The starting design was a 69-residue minibinder that laid four strands across a sheet of its target, germin-like protein 8-11 from Salvia hispanica. All structures and effects on binding described here were a model's predictions, not measurements.

Target: MAGLNRPGPFNPYGVTFSLASVATTPGFNTQGQTSLYAELAPYGIFPPHIHPRASEIIYVIEGSVEVGFVTTFPDYKYYSKVIKRGDVFLFPVGLVHTVRNVDRGKSVTLSSLNSQNPGIVFLPDSLYAAKPPINSSYLARASKLDENTVKDLQTKMWFA

Starting design: GPKILETRTTTFVFYLDKDNPDEKITQTVVQILYEEGDKRYRVTTVTITDYRDGEVRTVTVQQTVNLNQ

In silico complex, binder last:
Amino acid sequence: MAGLNRPGPFNPYGVTFSLASVATTPGFNTQGQTSLYAELAPYGIFPPHIHPRASEIIYVIEGSVEVGFVTTFPDYKYYSKVIKRGDVFLFPVGLVHTVRNVDRGKSVTLSSLNSQNPGIVFLPDSLYAAKPPINSSYLARASKLDENTVKDLQTKMWFA
Amino acid sequence: GPKILETRTTTFVFYLDKDNPDEKITQTVVQILYEEGDKRYRVTTVTITDYRDGEVRTVTVQQTVNLNQ
């Protein structure tokens, strides 16, 4: 691979990725560009996440992925599509979005994010892996789960 | 008309076959910072060129952000 460092081994979600960022103008924190190269094993996923400071264009190099995003309150509409080699999809800035491999083999993608510092918030991790922990009774009410289930989720290993 | 304040071009190259350098994909990002009236905008144009299989396929996506927000 050229242009980016080769990513490491797959994580437990079956995904690995590498990033490269380029600033375009000194002093403008949200100007610039990040390129993201990713590989997803069969059945691999990028867990649901947000880039708070960038939109993302994803291009499929190899295989096929289901991609989608969820619109804001109050509608929370989920738009999704299966895209394959040569296809693109746009994730609007700040929206929760989803990526999963739907191919029998490895899928490989290349994304462009329009910020040198897009940020990333993995949604399950933000709730259940926060330090210090969010009150489990509060999360149980918010999530419509029993509190013992929330306490168990708070012990899991989430995205690194 | 609008005044261009800065243009930056960045190209990333991804070689997919170490034995065949023509098997590549390029991602070219052109970012233009411009001013129109009292407002500043950034236009980002991403062009992906896929050279695999002896072909040249190009996809271009453009986005504009108002920087005065």

The binder's Phe12 and Phe14 covered a patch that included target Val22, Tyr37 and Leu110, while its Val46, Ile48 and Val59 met target Ile57, Tyr59 and Val88. Polar contacts lay among and around these. Each variant was compared with the parent sequence, the best design up to that point. Below, residues belong to the binder unless assigned to the target.

## Variant 1: positions 10 and 59

Mutating Thr10 to Ile and Val59 to Leu made predicted binding weaker. Both kept their partners and reached further, to target Gln33 and Tyr59 respectively. However, Asp50 lost its hydrogen bond to that tyrosine, perhaps because the leucine crowded the site.

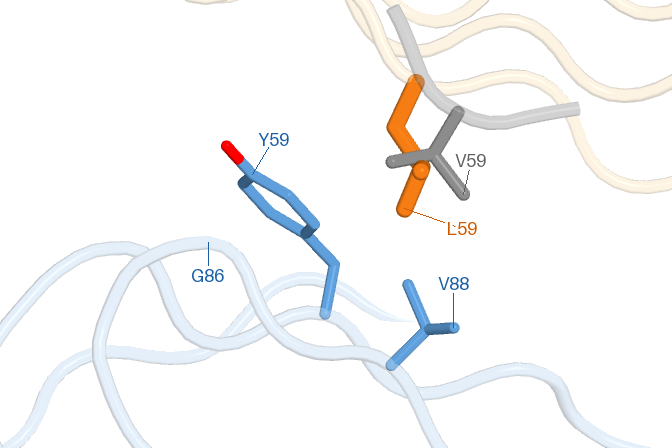
Val59 (gray) to Leu (orange), with target Tyr59, Gly86 and Val88 in blue. Dashes in these pictures mark polar contacts in a single prediction; the discussion ignores those that don't recur across predictions.

## Variant 2: position 48

Ile48 to Leu left predicted affinity about the same. Either isomer rested against target Tyr59, suggesting that the ring accepted both branching patterns.

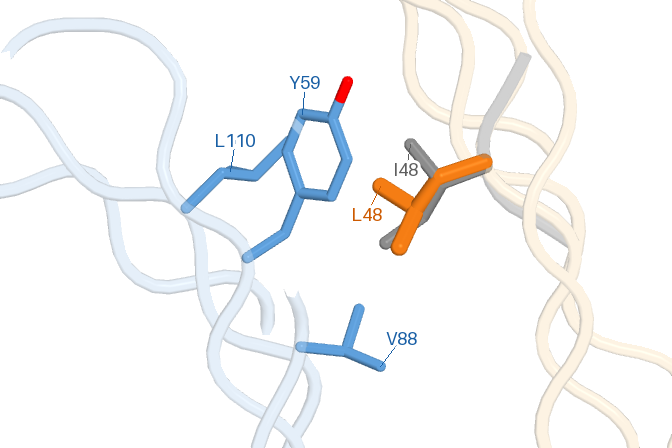
Ile48 to Leu, with target Tyr59, Val88 and Leu110.

## Variant 3: positions 27 and 67

Gln27 to Ala with Leu67 to Val ranked lower. The model could not place this variant reliably. Gln27 had hydrogen-bonded to target Ser35 and touched target Leu110, whereas Leu67 had been marginal, so shortening the glutamine was the likelier cause.

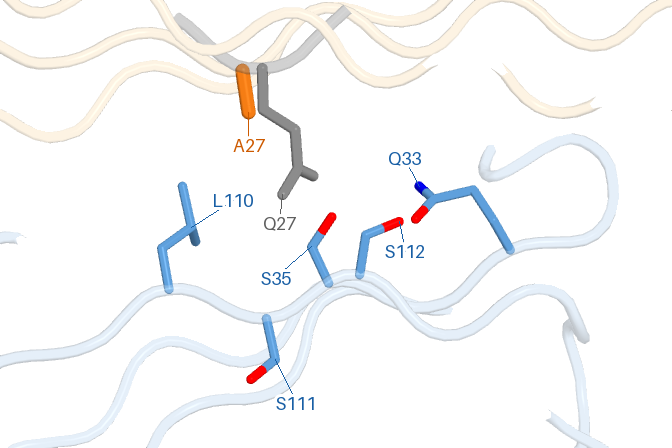
Gln27 to Ala, with target Ser35, Leu110 and Ser112.

## Variant 4: positions 6 and 52

Glu6 to Gln and Arg52 to Glu were together computed to be unfavorable. Glu52 replaced a like-charge encounter with a salt bridge to target Arg85, but gave up the hydrogen bond to target Ile61's backbone. Gln6 lost its bond to target Thr25. The losses apparently outweighed the new charge pair.

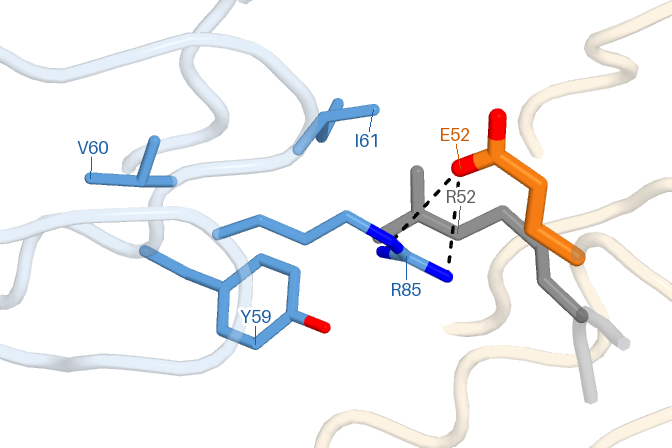
Arg52 to Glu, with target Ile61 and Arg85.

## Variant 5: positions 31 and 53

With Gln31 to Ser and Asp53 to Gln, predicted affinity was lower. The shorter serine no longer hydrogen-bonded to target Gly32's backbone, and neutral Gln53 forfeited the salt bridge to target Arg85. Either loss could have mattered.

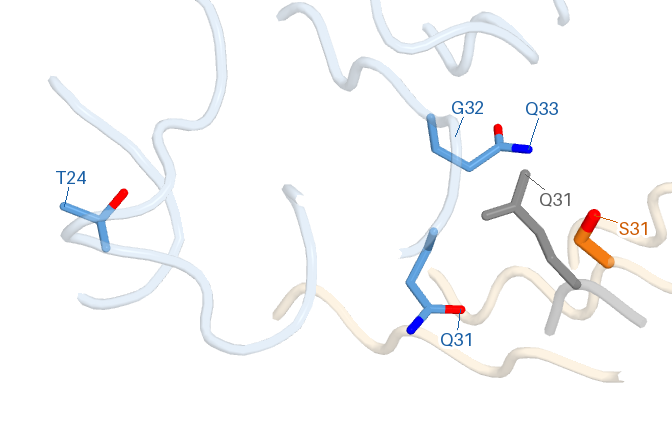
Gln31 to Ser, with target Gln31, Gly32 and Gln33.

## Variant 6: position 27

Gln27 to Leu gave stronger predicted binding and became the parent sequence. Leucine dropped the hydrogen bond to target Ser35 but lay against both target Leu110 and Ser112. Burying an amide costs its bonds to water, so a nonpolar side chain probably filled this space more cheaply.

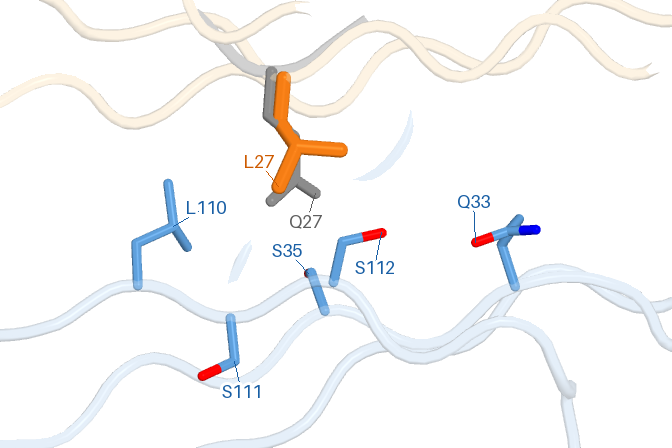
Gln27 to Leu, with target Ser35, Leu110 and Ser112.

## Variant 7: positions 8 and 52

The calculation favored Arg8 to Ile with Arg52 to Gln, and both were carried forward. Position 8 exchanged contact with target Thr24 for target Thr30, whose methyl group offers a nonpolar partner. Gln52 retained the bond to target Ile61's backbone without placing positive charge beside target Arg85. Neither mutation was tested alone.

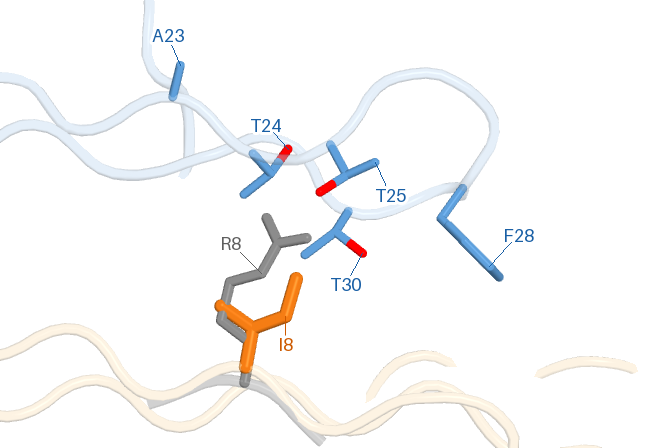
Arg8 to Ile, with target Thr24, Phe28 and Thr30.

## Variant 8: positions 14 and 53

Phe14 to Leu plus Asp53 to His ranked level with the parent sequence, which was kept. Leu14 met target Tyr37 instead of target Leu4 and Leu110, and His53 only grazed target Arg85. The former salt bridge seemed dispensable here.

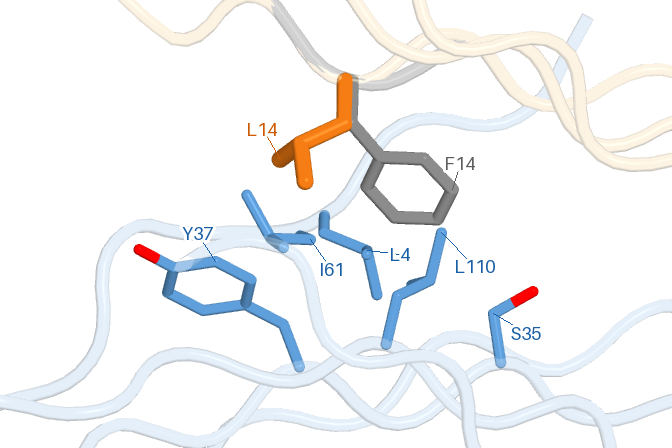
Phe14 to Leu, with target Leu4, Tyr37 and Leu110.

## Variant 9: positions 48 and 50

Predicted binding was far weaker for Ile48 to Leu with Asp50 to Phe. Both original residues had touched target Tyr59, and no reliable binding mode remained. Since Leu48 had been tolerated earlier, suspicion fell on Phe50, which was bulky and unable to keep the aspartate's hydrogen bond.

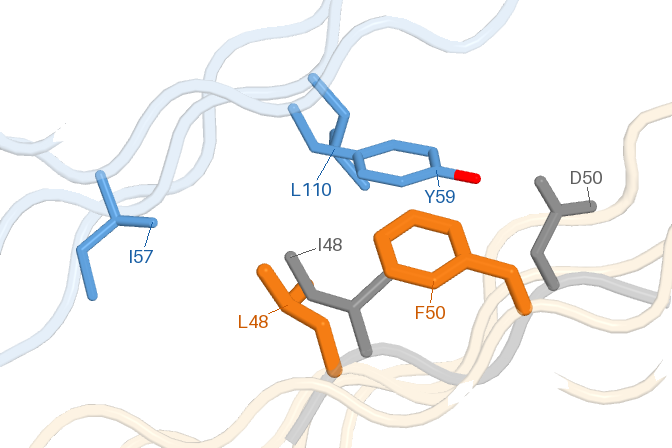
Asp50 to Phe and Ile48 to Leu, with target Ile57, Tyr59 and Leu110.

## Variant 10: positions 16 and 27

Leu16 to Val and Leu27 to Ile were disfavored as a pair. Val16 traded a faint contact with target Ile61 for one with target Arg6. Ile27 kept target Leu110 but lost target Ser112, while Phe14 slipped off target Leu110. Branching nearer the backbone may have fitted less well at either position.

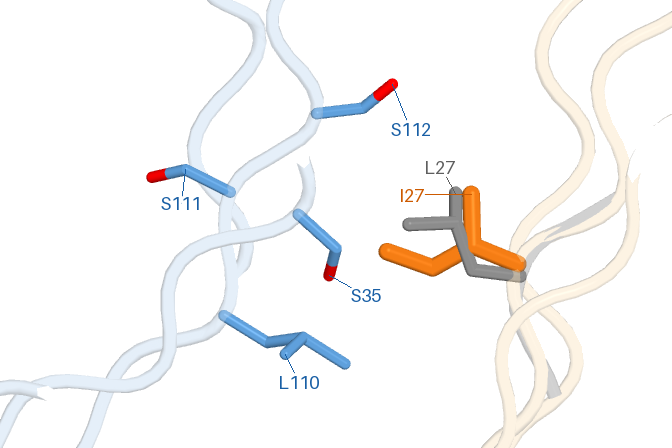
Leu27 to Ile, with target Ser35, Leu110 and Ser112.

## Variant 11: position 25

Ile25 to Val made no appreciable difference to predicted binding and was not retained. The smaller side chain still reached target Ile61, so the extra carbon seemed unnecessary.

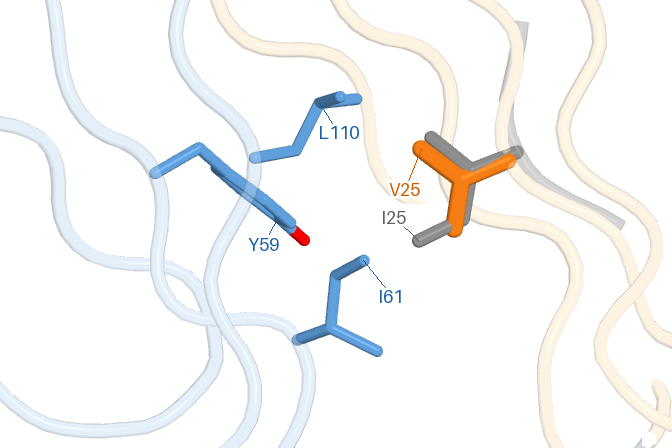
Ile25 to Val, with target Tyr59, Ile61 and Leu110.

## Variant 12: positions 52 and 64

Gln52 to Arg with Thr64 to Ile was computed to be neutral. Arginine kept the bond to target Ile61's backbone but restored the like charge near target Arg85, and position 64 stayed clear of the interface. This hinted that Ile8 had supplied more of variant 7's gain.

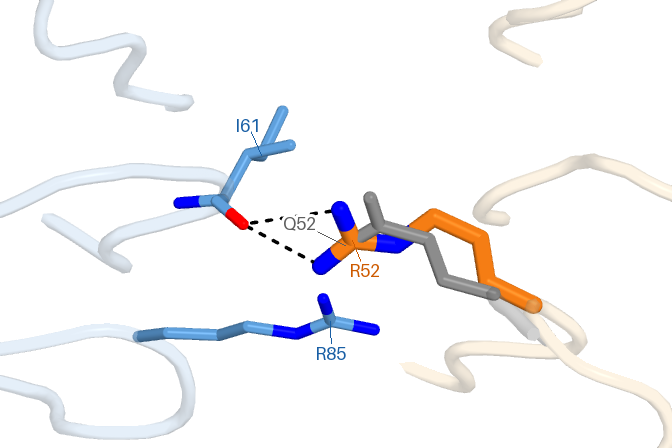
Gln52 to Arg, with target Ile61 and Arg85.

## Variant 13: positions 13 and 42

The ranking hardly moved for Val13 to Ile and Arg42 to Lys. Position 13 lost its backbone pairing with target Ala2, and position 42 switched its hydrogen bond from target Gln31 to target Thr30's backbone. Both sites appeared adaptable.

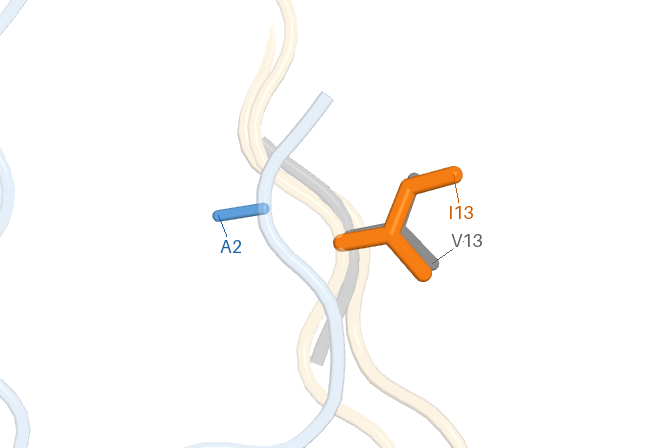
Val13 to Ile, with target Ala2.

## Variant 14: positions 27 and 57

Leu27 to Gln with Arg57 to Lys lowered predicted affinity. Glutamine regained the bond to target Ser35 but lost contact with target Ser112, and Lys57 added a bond to target Gly86's backbone. As in variant 6, nonpolar fit at position 27 seemed worth more than hydrogen bonding.

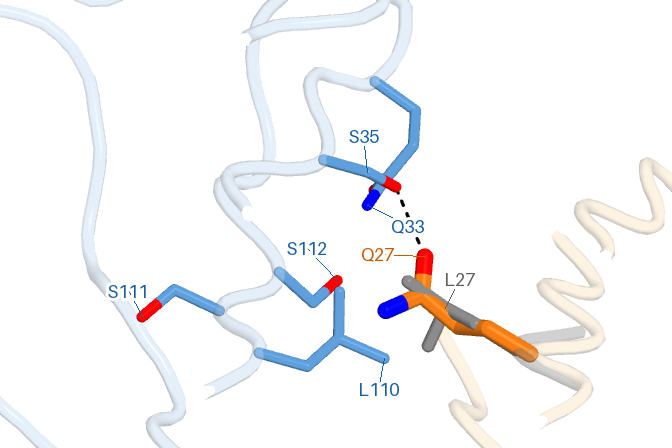
Leu27 to Gln, with target Ser35, Leu110 and Ser112.

## Variant 15: positions 42 and 50

Arg42 to Lys combined with Asp50 to Ala was strongly disfavored by the calculation. Lys42 only brushed target Gln31 and nearby residues, and Ala50 touched target Tyr59 without a hydrogen bond. Lys42 had been tolerated in variant 13, which again implicated the loss of Asp50.

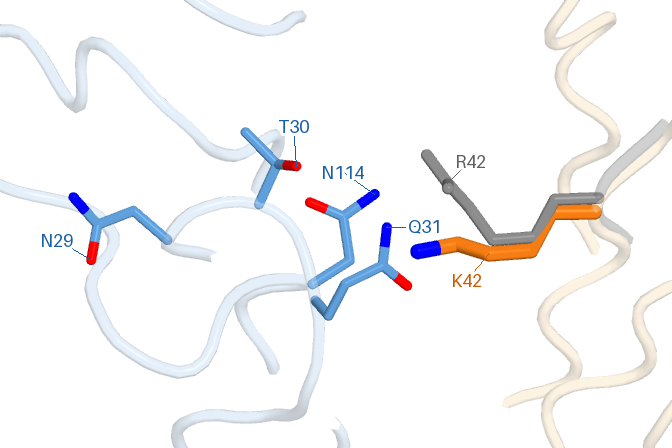
Arg42 to Lys, with target Thr30, Gln31 and Asn114.

## Variant 16: position 24

Predicted affinity was essentially unchanged by Lys24 to Tyr. Neither side chain made lasting contact with the target.

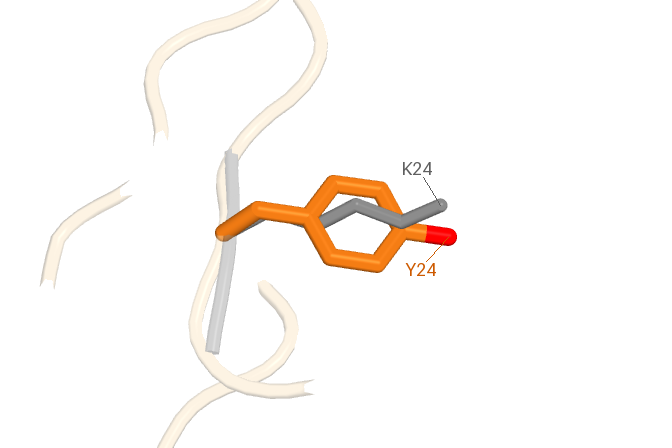
Lys24 to Tyr, with no target residue close enough to be drawn.

## Variant 17: positions 11 and 25

Thr11 to Ile with Ile25 to Val ranked higher and became the parent sequence. Val25 still met target Ile61, while position 11 lost its contact with target Met1. Elsewhere, Glu6 gained a hydrogen bond to target Asn29, and Phe14 reached target Ser35 and Tyr37. Val25 alone had been neutral, pointing to Ile11 or the combination, though the mutated residues' own contacts did not explain the gain.

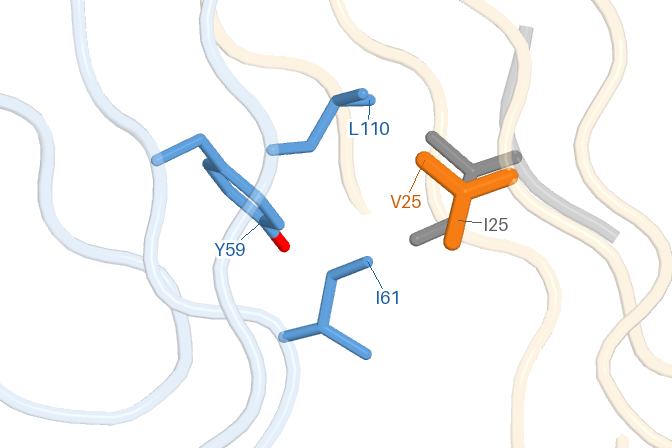
Ile25 to Val, with target Tyr59, Ile61 and Leu110.

## Variant 18: position 16

Leu16 to Gln made predicted binding much weaker. Leucine had rested on target Ile61, whereas glutamine only skimmed it and target Glu62. Distant Glu6 also lost its hold on target Asn29. A polar amide probably suited the nonpolar isoleucine poorly, letting the binder shift.

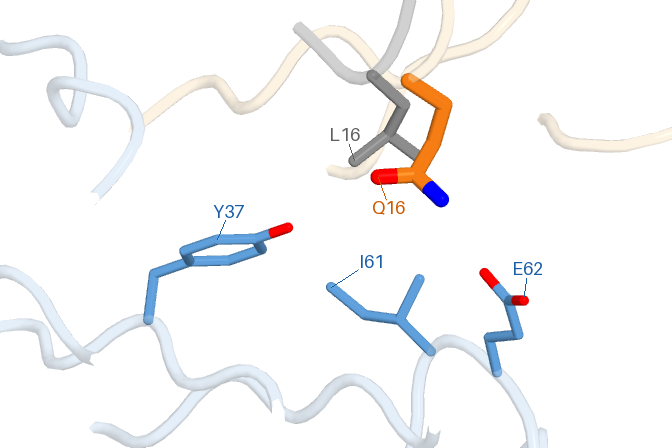
Leu16 to Gln, with target Tyr37, Ile61 and Glu62.

## Variant 19: positions 16 and 59

Leu16 to Ala and Val59 to Gln ranked far lower. Ala16 no longer reached target Ile61, and Gln59 left target Val88 to bond with target Gly86's backbone. One polar bond apparently could not replace the lost hydrophobic packing.

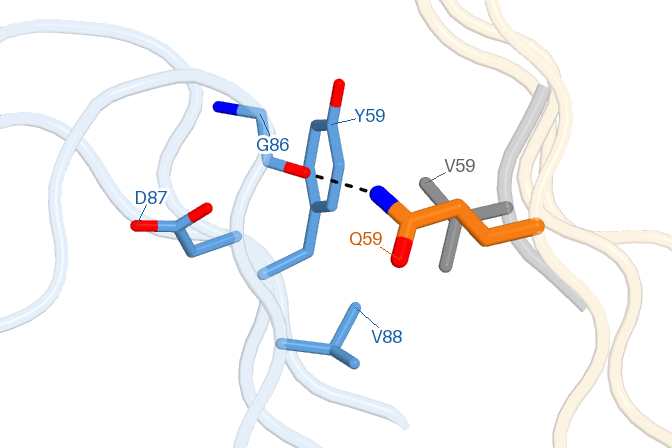
Val59 to Gln, with target Tyr59, Gly86 and Val88.

## The final design

Variant 17 was the best overall, with a confidently modelled interface and far stronger predicted binding than the start. It carried Arg8 to Ile, Thr11 to Ile, Ile25 to Val, Gln27 to Leu and Arg52 to Gln.

Final design: GPKILETITTIFVFYLDKDNPDEKVTLTVVQILYEEGDKRYRVTTVTITDYQDGEVRTVTVQQTVNLNQ

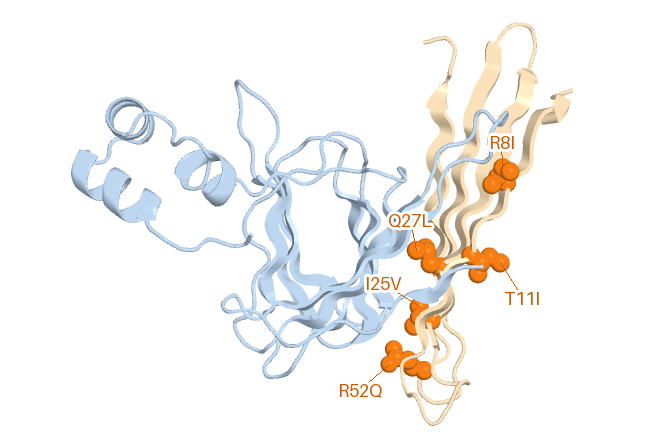
The final complex, with the target pale blue, the binder pale orange and the mutated side chains as orange spheres.

The predictions favored well-fitted nonpolar side chains across the target's sheet. The clearest cases were Leu27, near target Leu110 and Ser112, and Leu16, on target Ile61. Val59 on target Val88 and Ile8 on target Phe28 and Thr30 had support only from paired mutations, as did Ile11, which lacked a steady contact. Phe12, Val46 and Val61 also carried the interface but were never varied. Positions 14, 25 and 48 tolerated alternative hydrophobic residues.

Among polar contacts, the calculation appeared to value Asp50's hydrogen bond to target Tyr59 most. The best design also kept Glu6 on target Asn29 and a side-chain donor at position 52 for target Ile61's backbone, while charge pairing with target Arg85 seemed secondary. The predictions argued against replacing Asp50 with a nonpolar residue, shortening Leu16, or putting glutamine at positions 16, 27 or 59, even where it offered a new hydrogen bond.